# Designing a Minibinder Against an Anti-Sigma Factor Antagonist

Target, an anti-sigma factor antagonist from the Terrabacteria group: MQFESKEIGEDLIEVSLTGRLDIQGAAEIDMPFTSVAATKRAGVLVDMSGVDFIASIGIRTLLSAAKALAGRGGKMVLHKPTDLVRSVLVTSGIDNMVPIIDDREAAVAALADSMS

Starting binder, a minibinder of 88 residues: MPKARGYSPGSPAARRLTDLYVRMLGADAEEAYRLHQEVYDLQEEMGLSPEVVRAFEQAHNKGLVIAFMESEEAGARFVREEFAEIFQ

This is the structural model for those sequences.
Amino acid sequence: MQFESKEIGEDLIEVSLTGRLDIQGAAEIDMPFTSVAATKRAGVLVDMSGVDFIASIGIRTLLSAAKALAGRGGKMVLHKPTDLVRSVLVTSGIDNMVPIIDDREAAVAALADSMS
Amino acid sequence: MPKARGYSPGSPAARRLTDLYVRMLGADAEEAYRLHQEVYDLQEEMGLSPEVVRAFEQAHNKGLVIAFMESEEAGARFVREEFAEIFQ
């Protein structure tokens, strides 16, 4: 599991995930994802286009990060999951808490608006 | 709806599987990691089909979202009710 982050604007961070969000993958990204989600107020775009599998531990990782961000006045958006991963995410109902937005400009705008 | 053949809701294996999933709803990160491993081991030991495993995982994922959005108690109630329908 690969984790990369970069600043894409004022208090806006893009996280790019690549690989499998199974037990091992979730364990590998727990520390760096927590560092992004829990250190300051931020809007976080999570690019999931490189994620080809997600287990329930991976959904928990996303929920925990989203809740930590929300507790600091920030927000998380999921961006471009594959069809398989999207089906798992939508079936779980996580999109009631964490929006899934495929259009990058719309995703960035939603994060920027929430930070105003 | 797939069914877990050979396991009634009250059987020891059914109770253990349900209890592990319910414990996940309130677990911290380290505990959740261990519980997920225990669940995978138990489902393999029970010989559950992939379709049944997916049914339990799907119900759990919904319960997990309910726990984060509403309460662990609401999530636990959901998981127990859904799991009972999958067992026999």

Proteins of the target's class help free sigma factors by engaging the anti-sigma factors that hold them. The site used here is mostly helical. Ile23, Ala27 and Asp30 line one edge; Ser56, Ile57, Ile59, Arg60, Leu63, Ser64 and Lys67 run through the middle; Thr91, Ser92, Gly93, Ile94, Asn96 and Met97 form the far side. It is largely greasy, with small polar residues between and two positive charges, Arg60 and Lys67.

The starting binder meets it with two helices. Helix 2 brings Tyr33, His36 and Tyr40 to the Ile23 edge. Helix 3 lays Asn61, Lys62, Leu64, Val65, Phe68 and Met69 across the middle and far side. Before helix 2, the backbones of Met24 and Ala27 hydrogen-bond to target Arg60.

All structures and outcomes here are computed, not measured: each verdict on binding is a prediction that rests on a modelled interface score.

## 1. H60R + K62E

What happens when helix 3 of the binder takes on an arginine at position 60 and a glutamate at position 62? The double mutant underperforms the starting design in silico by a wide margin, so the start remains the running best. Originally His60 only grazes target Ser56, while Lys62 packs against Thr91 and Ser92. In the mutant, the model finds no reliable placement for the binder, so no new contacts can be read. Reversing the charge at 62 may contribute, but the two substitutions are not separated.

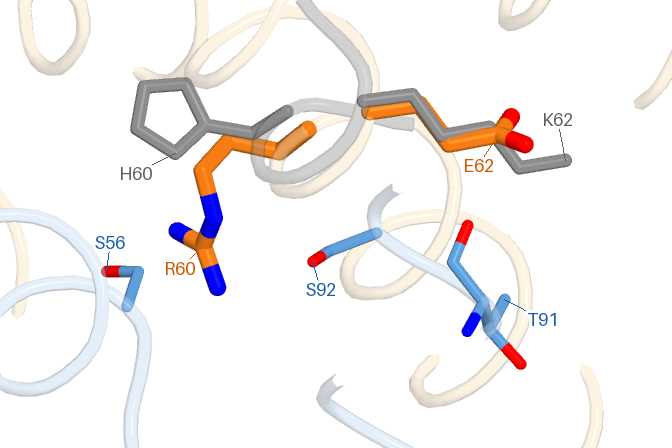
Close-up of H60R + K62E, with the old side chains in gray, the new ones in orange and target residues Ser56, Thr91 and Ser92 in blue. Each close-up shows one of several predicted models, with close polar atoms joined by dashes; some don't hold up in repeat predictions, and the text doesn't count them.

## 2. H36Y + G63A

How does the complex respond to tyrosine for His36 on helix 2, together with alanine for Gly63 on helix 3? This mutant outperforms the start in silico and becomes the running best. His36 packs on target Ile23 and Ile57 and hydrogen-bonds to Ser56 and to the backbone of Ile57. Tyr36 gives up those hydrogen bonds but packs on all three residues, and binder Asn61 now hydrogen-bonds to Ser56. Residue 63 has no steady contact either way. A larger aromatic ring probably suits this greasy edge, though G63A could share the credit.

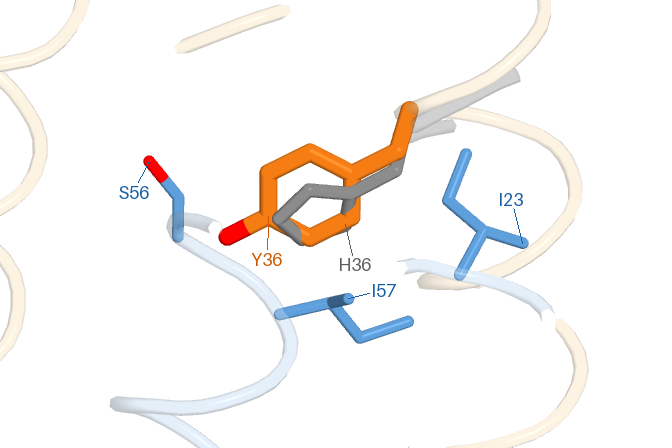
Close-up of H36Y beside target residues Ile23, Ser56 and Ile57.

## 3. Y36W + V65L

Can the binder carry a still larger ring at 36 and a longer aliphatic side chain at 65? The pair is predicted to destabilize the complex strongly, and the running best stays. Trp36 keeps Tyr36's packing on Ile23, Ser56 and Ile57. The visible change is at 65: Val65 packs on target Leu63, Ser92, Gly93 and Ile94, whereas Leu65 reaches only Gly93 and Met97. The extra length may fit poorly there, but tryptophan cannot be cleared of blame.

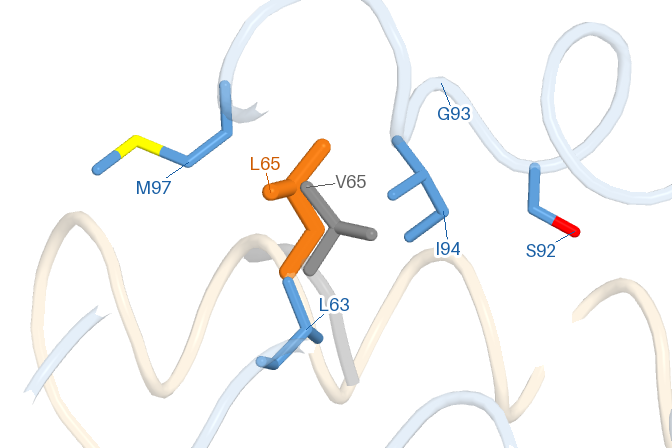
Close-up of V65L beside target residues Leu63, Ser92, Gly93, Ile94 and Met97.

## 4. V65F

What does an aromatic ring do at position 65, in the middle of helix 3? As a single substitution it underperforms the running best in silico, and is not kept. Phe65 holds on to target Gly93 and Ile94 and adds Met97, but loses Leu63 and Ser92. Its neighbors slip too: Asn61 no longer packs on Ile59, nor Met69 on Asn96. The likely reason is size, with the ring too bulky for a spot that valine fills.

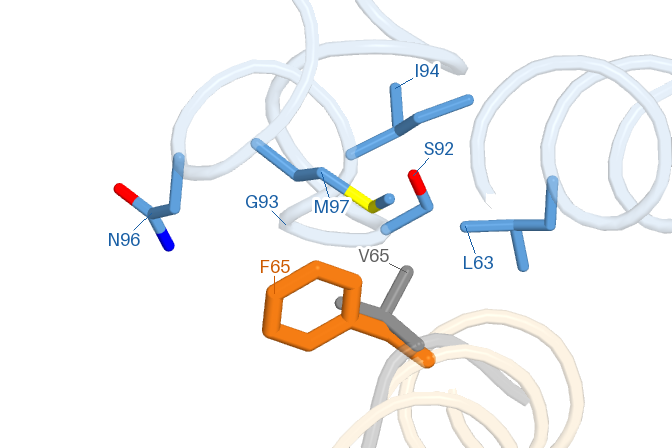
Close-up of V65F beside target residues Leu63, Ser92, Gly93, Ile94, Asn96 and Met97.

## 5. L64I

Leucine and isoleucine have the same atoms in a different arrangement; does that matter at position 64? It does in the model: this mutant is predicted to destabilize the complex, and the running best is unchanged. Leu64 packs on target Ser56. Ile64 makes only glancing contact with Ser56, Arg60 and Leu63, and neighboring Val65 loses its packing on Leu63. Isoleucine branches closer to the backbone, which may leave it less able to reach the target.

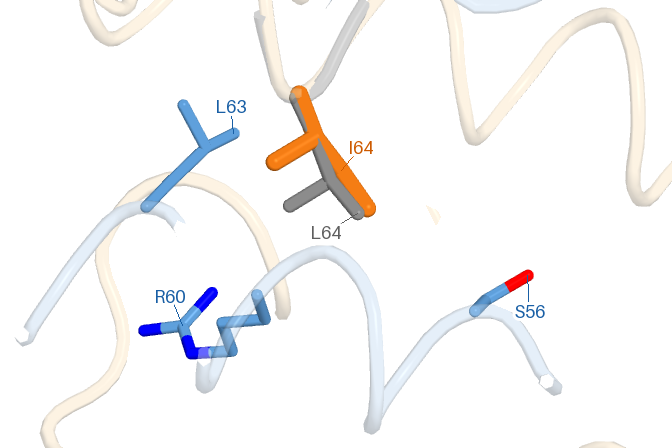
Close-up of L64I beside target residues Ser56, Arg60 and Leu63.

## 6. L25K + K62E

What if a lysine replaces Leu25 at the end of helix 1 while Lys62 becomes glutamate? The double mutant falls far below the running best in silico and is dropped. Residue 25 touches target Arg60 only lightly, before and after. Glu62 keeps the packing on Ser92 but loses Thr91, even as binder Glu57 gains a hydrogen bond to Ser56. These modest shifts don't explain so large a drop. Unfavorable charge is a possible cause, at either position.

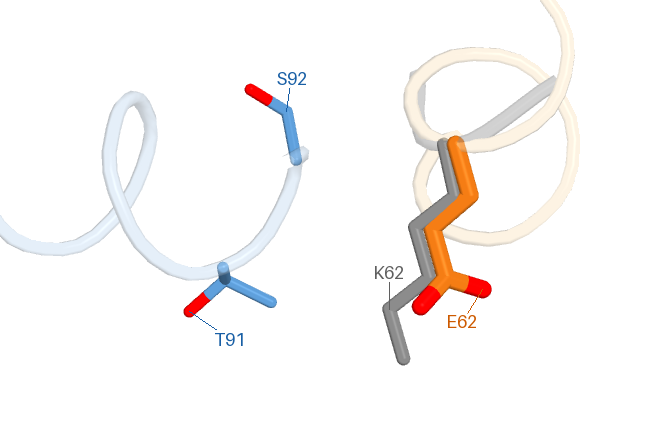
Close-up of K62E beside target residues Thr91 and Ser92.

## 7. K62L + F68E

Is helix 3 better served by a greasy residue at 62 and an acidic one at 68? This mutant underperforms in silico, and the running best holds. Leu62 packs on target Ser92 but not Thr91. Phe68 packs on Leu63, Ser64 and Lys67; Glu68 forms a salt bridge with Lys67 and touches Leu63 and Met97. One ion pair may not repay the loss of a large greasy ring, though K62L may also play a part.

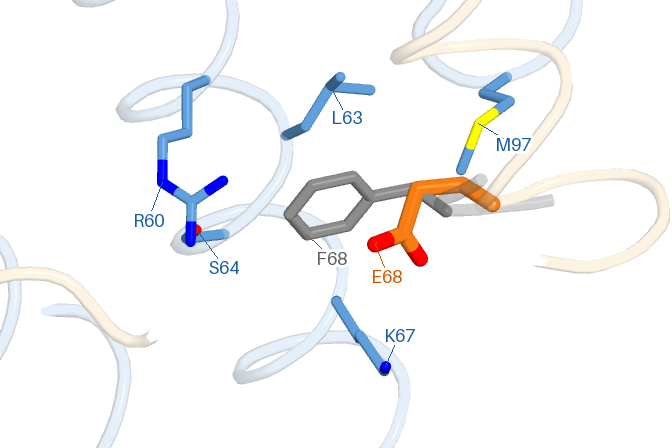
Close-up of F68E beside target residues Arg60, Leu63, Ser64, Lys67 and Met97.

## 8. Y33R

Should position 33, on helix 2, hold a flexible arginine in place of tyrosine? The mutant is predicted to stabilize the complex and is the new running best. Tyr33 packs only on target Ile23, while Arg33 packs on Ile23, Ala27 and Ile57. The gain is in packing, not in any salt bridge, so a long, flexible chain may simply cover this edge better than a rigid ring.

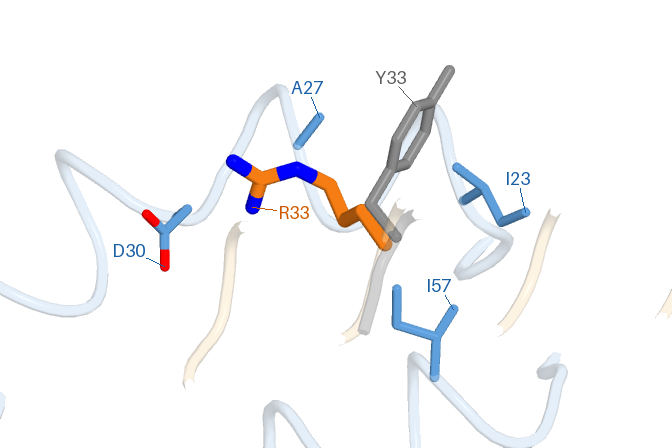
Close-up of Y33R beside target residues Ile23, Ala27, Asp30 and Ile57.

## 9. M24I

What follows from swapping Met24, on helix 1, for isoleucine? The substitution outperforms the running best in silico and replaces it. This is hard to read from position 24 itself, where the backbone hydrogen bond to target Arg60 disappears and only a light touch remains. Elsewhere, binder Phe68 now packs on Arg60. That may compensate, but the contacts do not fully explain the improvement.

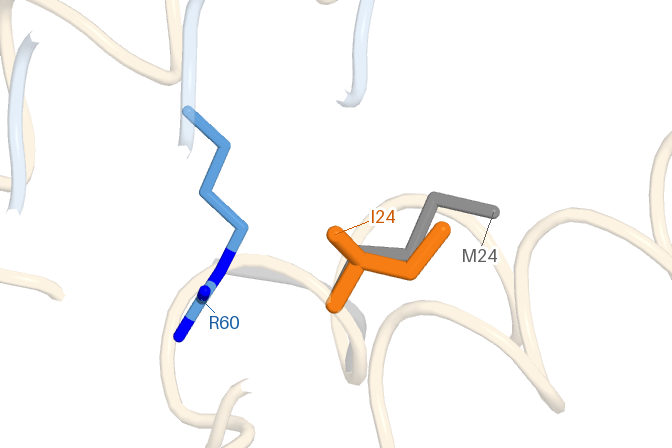
Close-up of M24I beside target residue Arg60.

## 10. L64M

Does a longer, unbranched side chain at 64 change anything? The mutant comes out level with the running best, which is retained. Met64 keeps Leu64's packing on target Ser56 and Arg60 and adds Ile59, while Phe68 loses its packing on Arg60. Gain and loss may roughly cancel; both side chains are greasy and flexible enough to reach the surface.

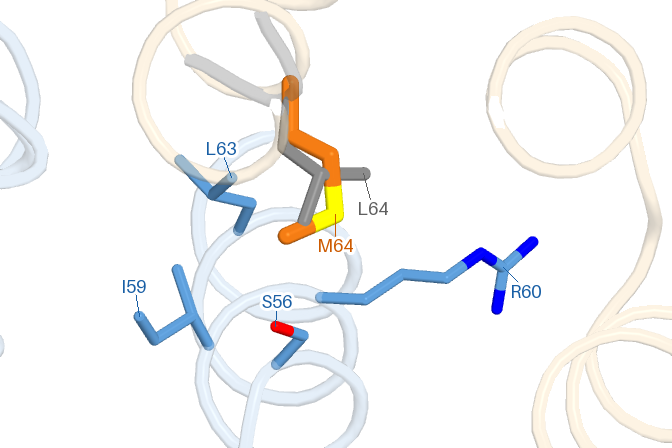
Close-up of L64M beside target residues Ser56, Ile59, Arg60 and Leu63.

## 11. M69Q

How much does the greasy character of Met69, on helix 3, count? By prediction, very little: glutamine performs on a par with methionine, and the running best stays. Met69 packs on target Asn96 and Met97; Gln69 keeps only Met97. The two side chains are similar in length, which may be why the swap is tolerated.

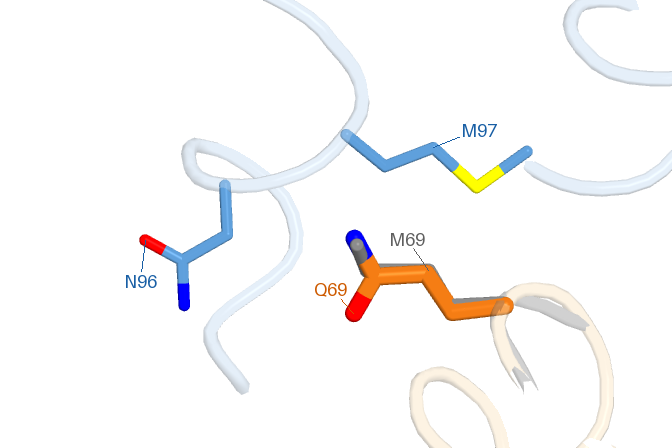
Close-up of M69Q beside target residues Asn96 and Met97.

## 12. Q37L

Would a greasy leucine at 37 make more of target Ile23 than glutamine does? In silico the two are equivalent, and the running best is not replaced. Either residue packs on Ile23 and on nothing else, so the contact map is the same. Leucine's greasier surface brings no visible extra contact.

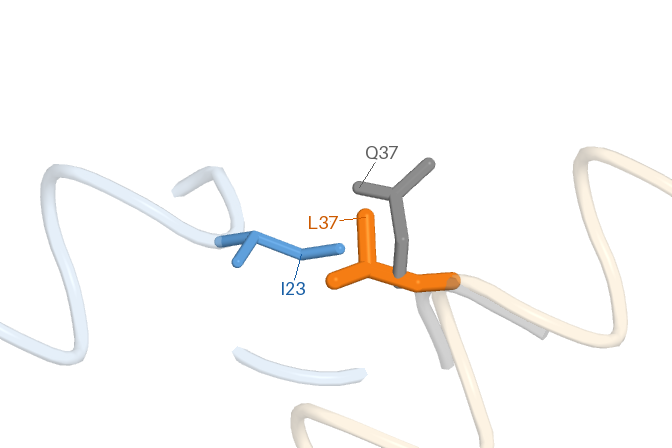
Close-up of Q37L beside target residue Ile23.

## 13. R33M

Does position 33 need arginine's positive charge? Methionine there neither stabilizes nor destabilizes the complex appreciably in the prediction, so the running best carries on. Met33 packs on target Ile23, Ala27 and Ile57 as Arg33 does, and adds Ala26, while Gln37 loses its contact with Ile23. Packing by a flexible chain seems to be enough here.

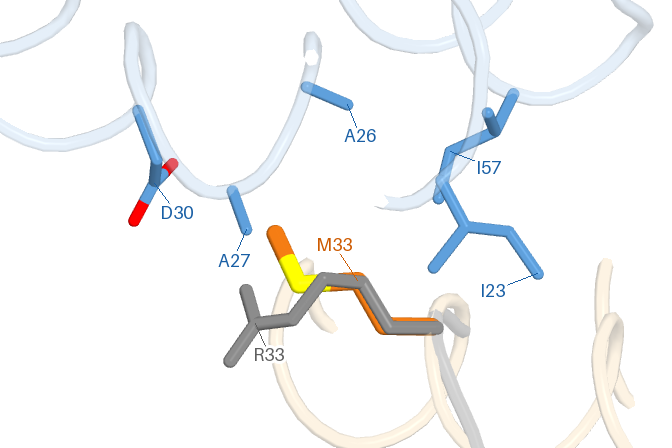
Close-up of R33M beside target residues Ile23, Ala26, Ala27, Asp30 and Ile57.

## 14. R33E

And if the charge at 33 is reversed? The glutamate mutant also matches the running best in silico, without displacing it. Glu33 packs on the same target residues, Ile23, Ala27 and Ile57, though Gln37 again lets go of Ile23. The sign of the charge appears to matter little at this edge.

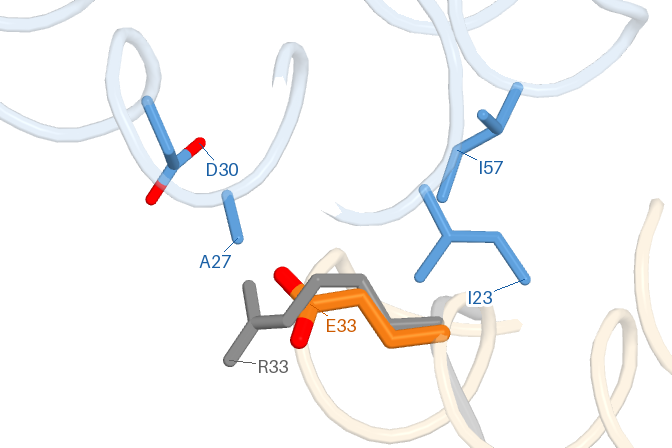
Close-up of R33E beside target residues Ile23, Ala27, Asp30 and Ile57.

## 15. F68W

Can a bigger aromatic stand in for Phe68? Tryptophan is predicted to do about as well, and the running best is kept. Trp68 stays on target Leu63, Lys67 and Met97 and adds Ala66, but drops Arg60 and Ser64. Leu64 also loses Ser56, and Met69 loses Asn96. A large aromatic surface probably preserves enough packing to offset these losses.

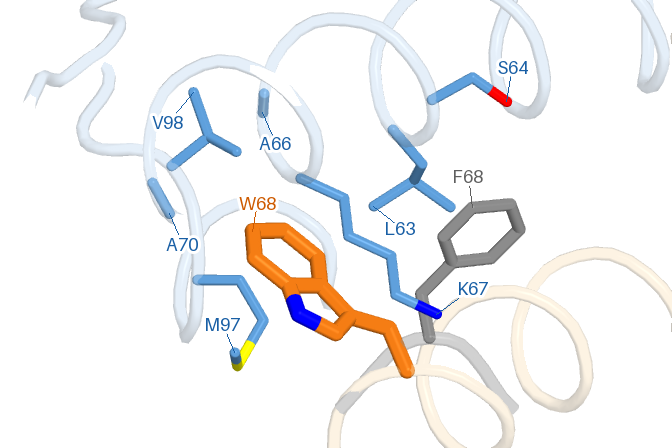
Close-up of F68W beside target residues Leu63, Ser64, Ala66, Lys67, Ala70, Met97 and Val98.

## 16. K62Q

What does a neutral, polar side chain do at 62? Glutamine leaves the prediction essentially unchanged, and the running best remains. Lys62 packs on target Thr91 and Ser92. Gln62 still packs on Ser92, and its side chain hydrogen-bonds to the backbone of Thr91. One polar contact may stand in for the lost packing.

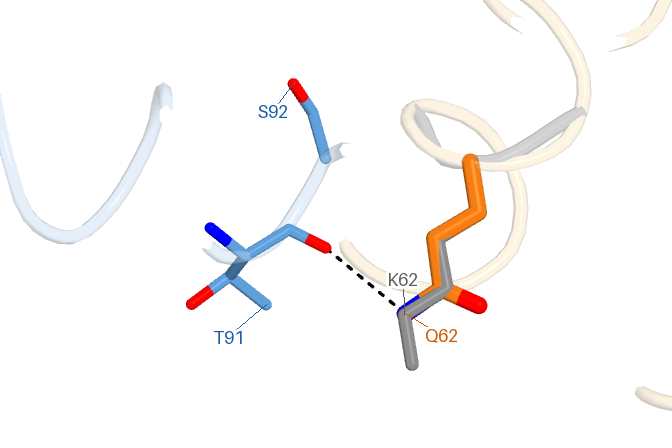
Close-up of K62Q beside target residues Thr91 and Ser92.

## 17. A29G

Does trimming Ala29, on helix 2, to glycine alter the fit? The mutant is indistinguishable from the running best in silico, which stands. Ala29 lightly touches target Asp30 and Arg60; Gly29 touches only Arg60. Binder Arg33 gains a salt bridge with Asp30, yet no net benefit is predicted. Position 29 has little contact to lose.

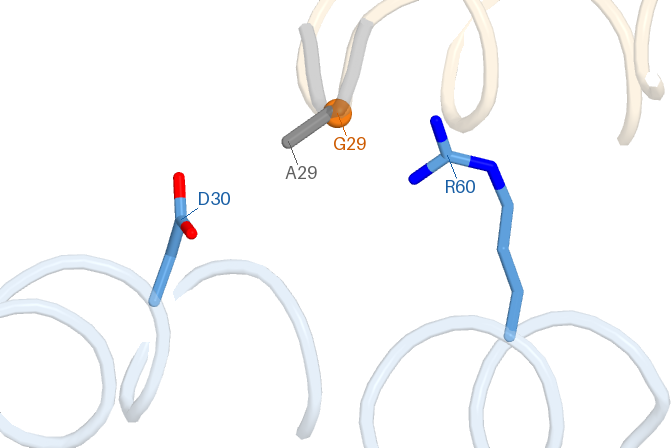
Close-up of A29G beside target residues Asp30 and Arg60.

## The final design

The overall best carries M24I, Y33R, H36Y and G63A, and is predicted to outperform the start by a large margin: MPKARGYSPGSPAARRLTDLYVRILGADAEEARRLYQEVYDLQEEMGLSPEVVRAFEQAHNKALVIAFMESEEAGARFVREEFAEIFQ

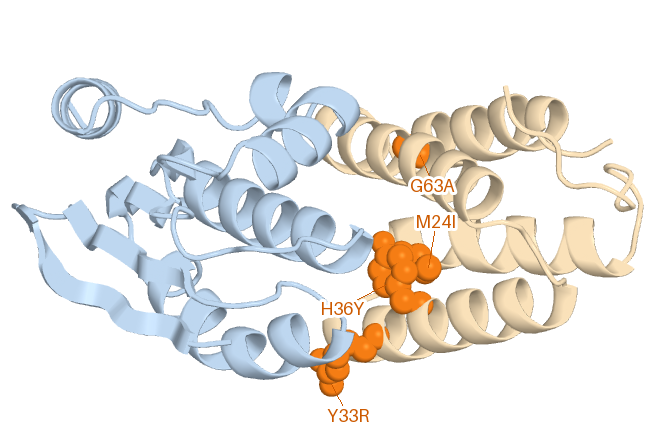
The whole final complex, with the target in pale blue, the binder in pale orange and the side chains that differ from the start as orange spheres.

## What this target wants from a binder

The predictions favor a greasy, well-fitted helix 3. Position 65 calls for compact valine: phenylalanine is worse alone, and leucine appears in a mutant that does far worse. Position 64 suits leucine or methionine, but not isoleucine. Position 68 favors a large aromatic, phenylalanine or tryptophan; glutamate is suspect, though tested only alongside K62L.

At 62, lysine and glutamine do equally well against Thr91 and Ser92. Glutamate is best avoided, since both mutants carrying it fall far behind, although it is never tested alone.

On helix 2, tyrosine at 36 is the favored choice against Ile23, Ser56 and Ile57, with the caveat that it arrives with G63A. Position 33 wants a flexible chain that packs along Ile23, Ala27 and Ile57; arginine, methionine and glutamate perform alike, so charge is free to vary. Isoleucine is preferred over methionine at 24, for reasons the contacts leave open.

Positions 29, 37 and 69 tolerate the single changes tried, which leaves room to tune other properties. Ala27, Ala32, Tyr40, Gln58 and Asn61 also touch the target in the final model, but none is varied here, so their importance remains untested.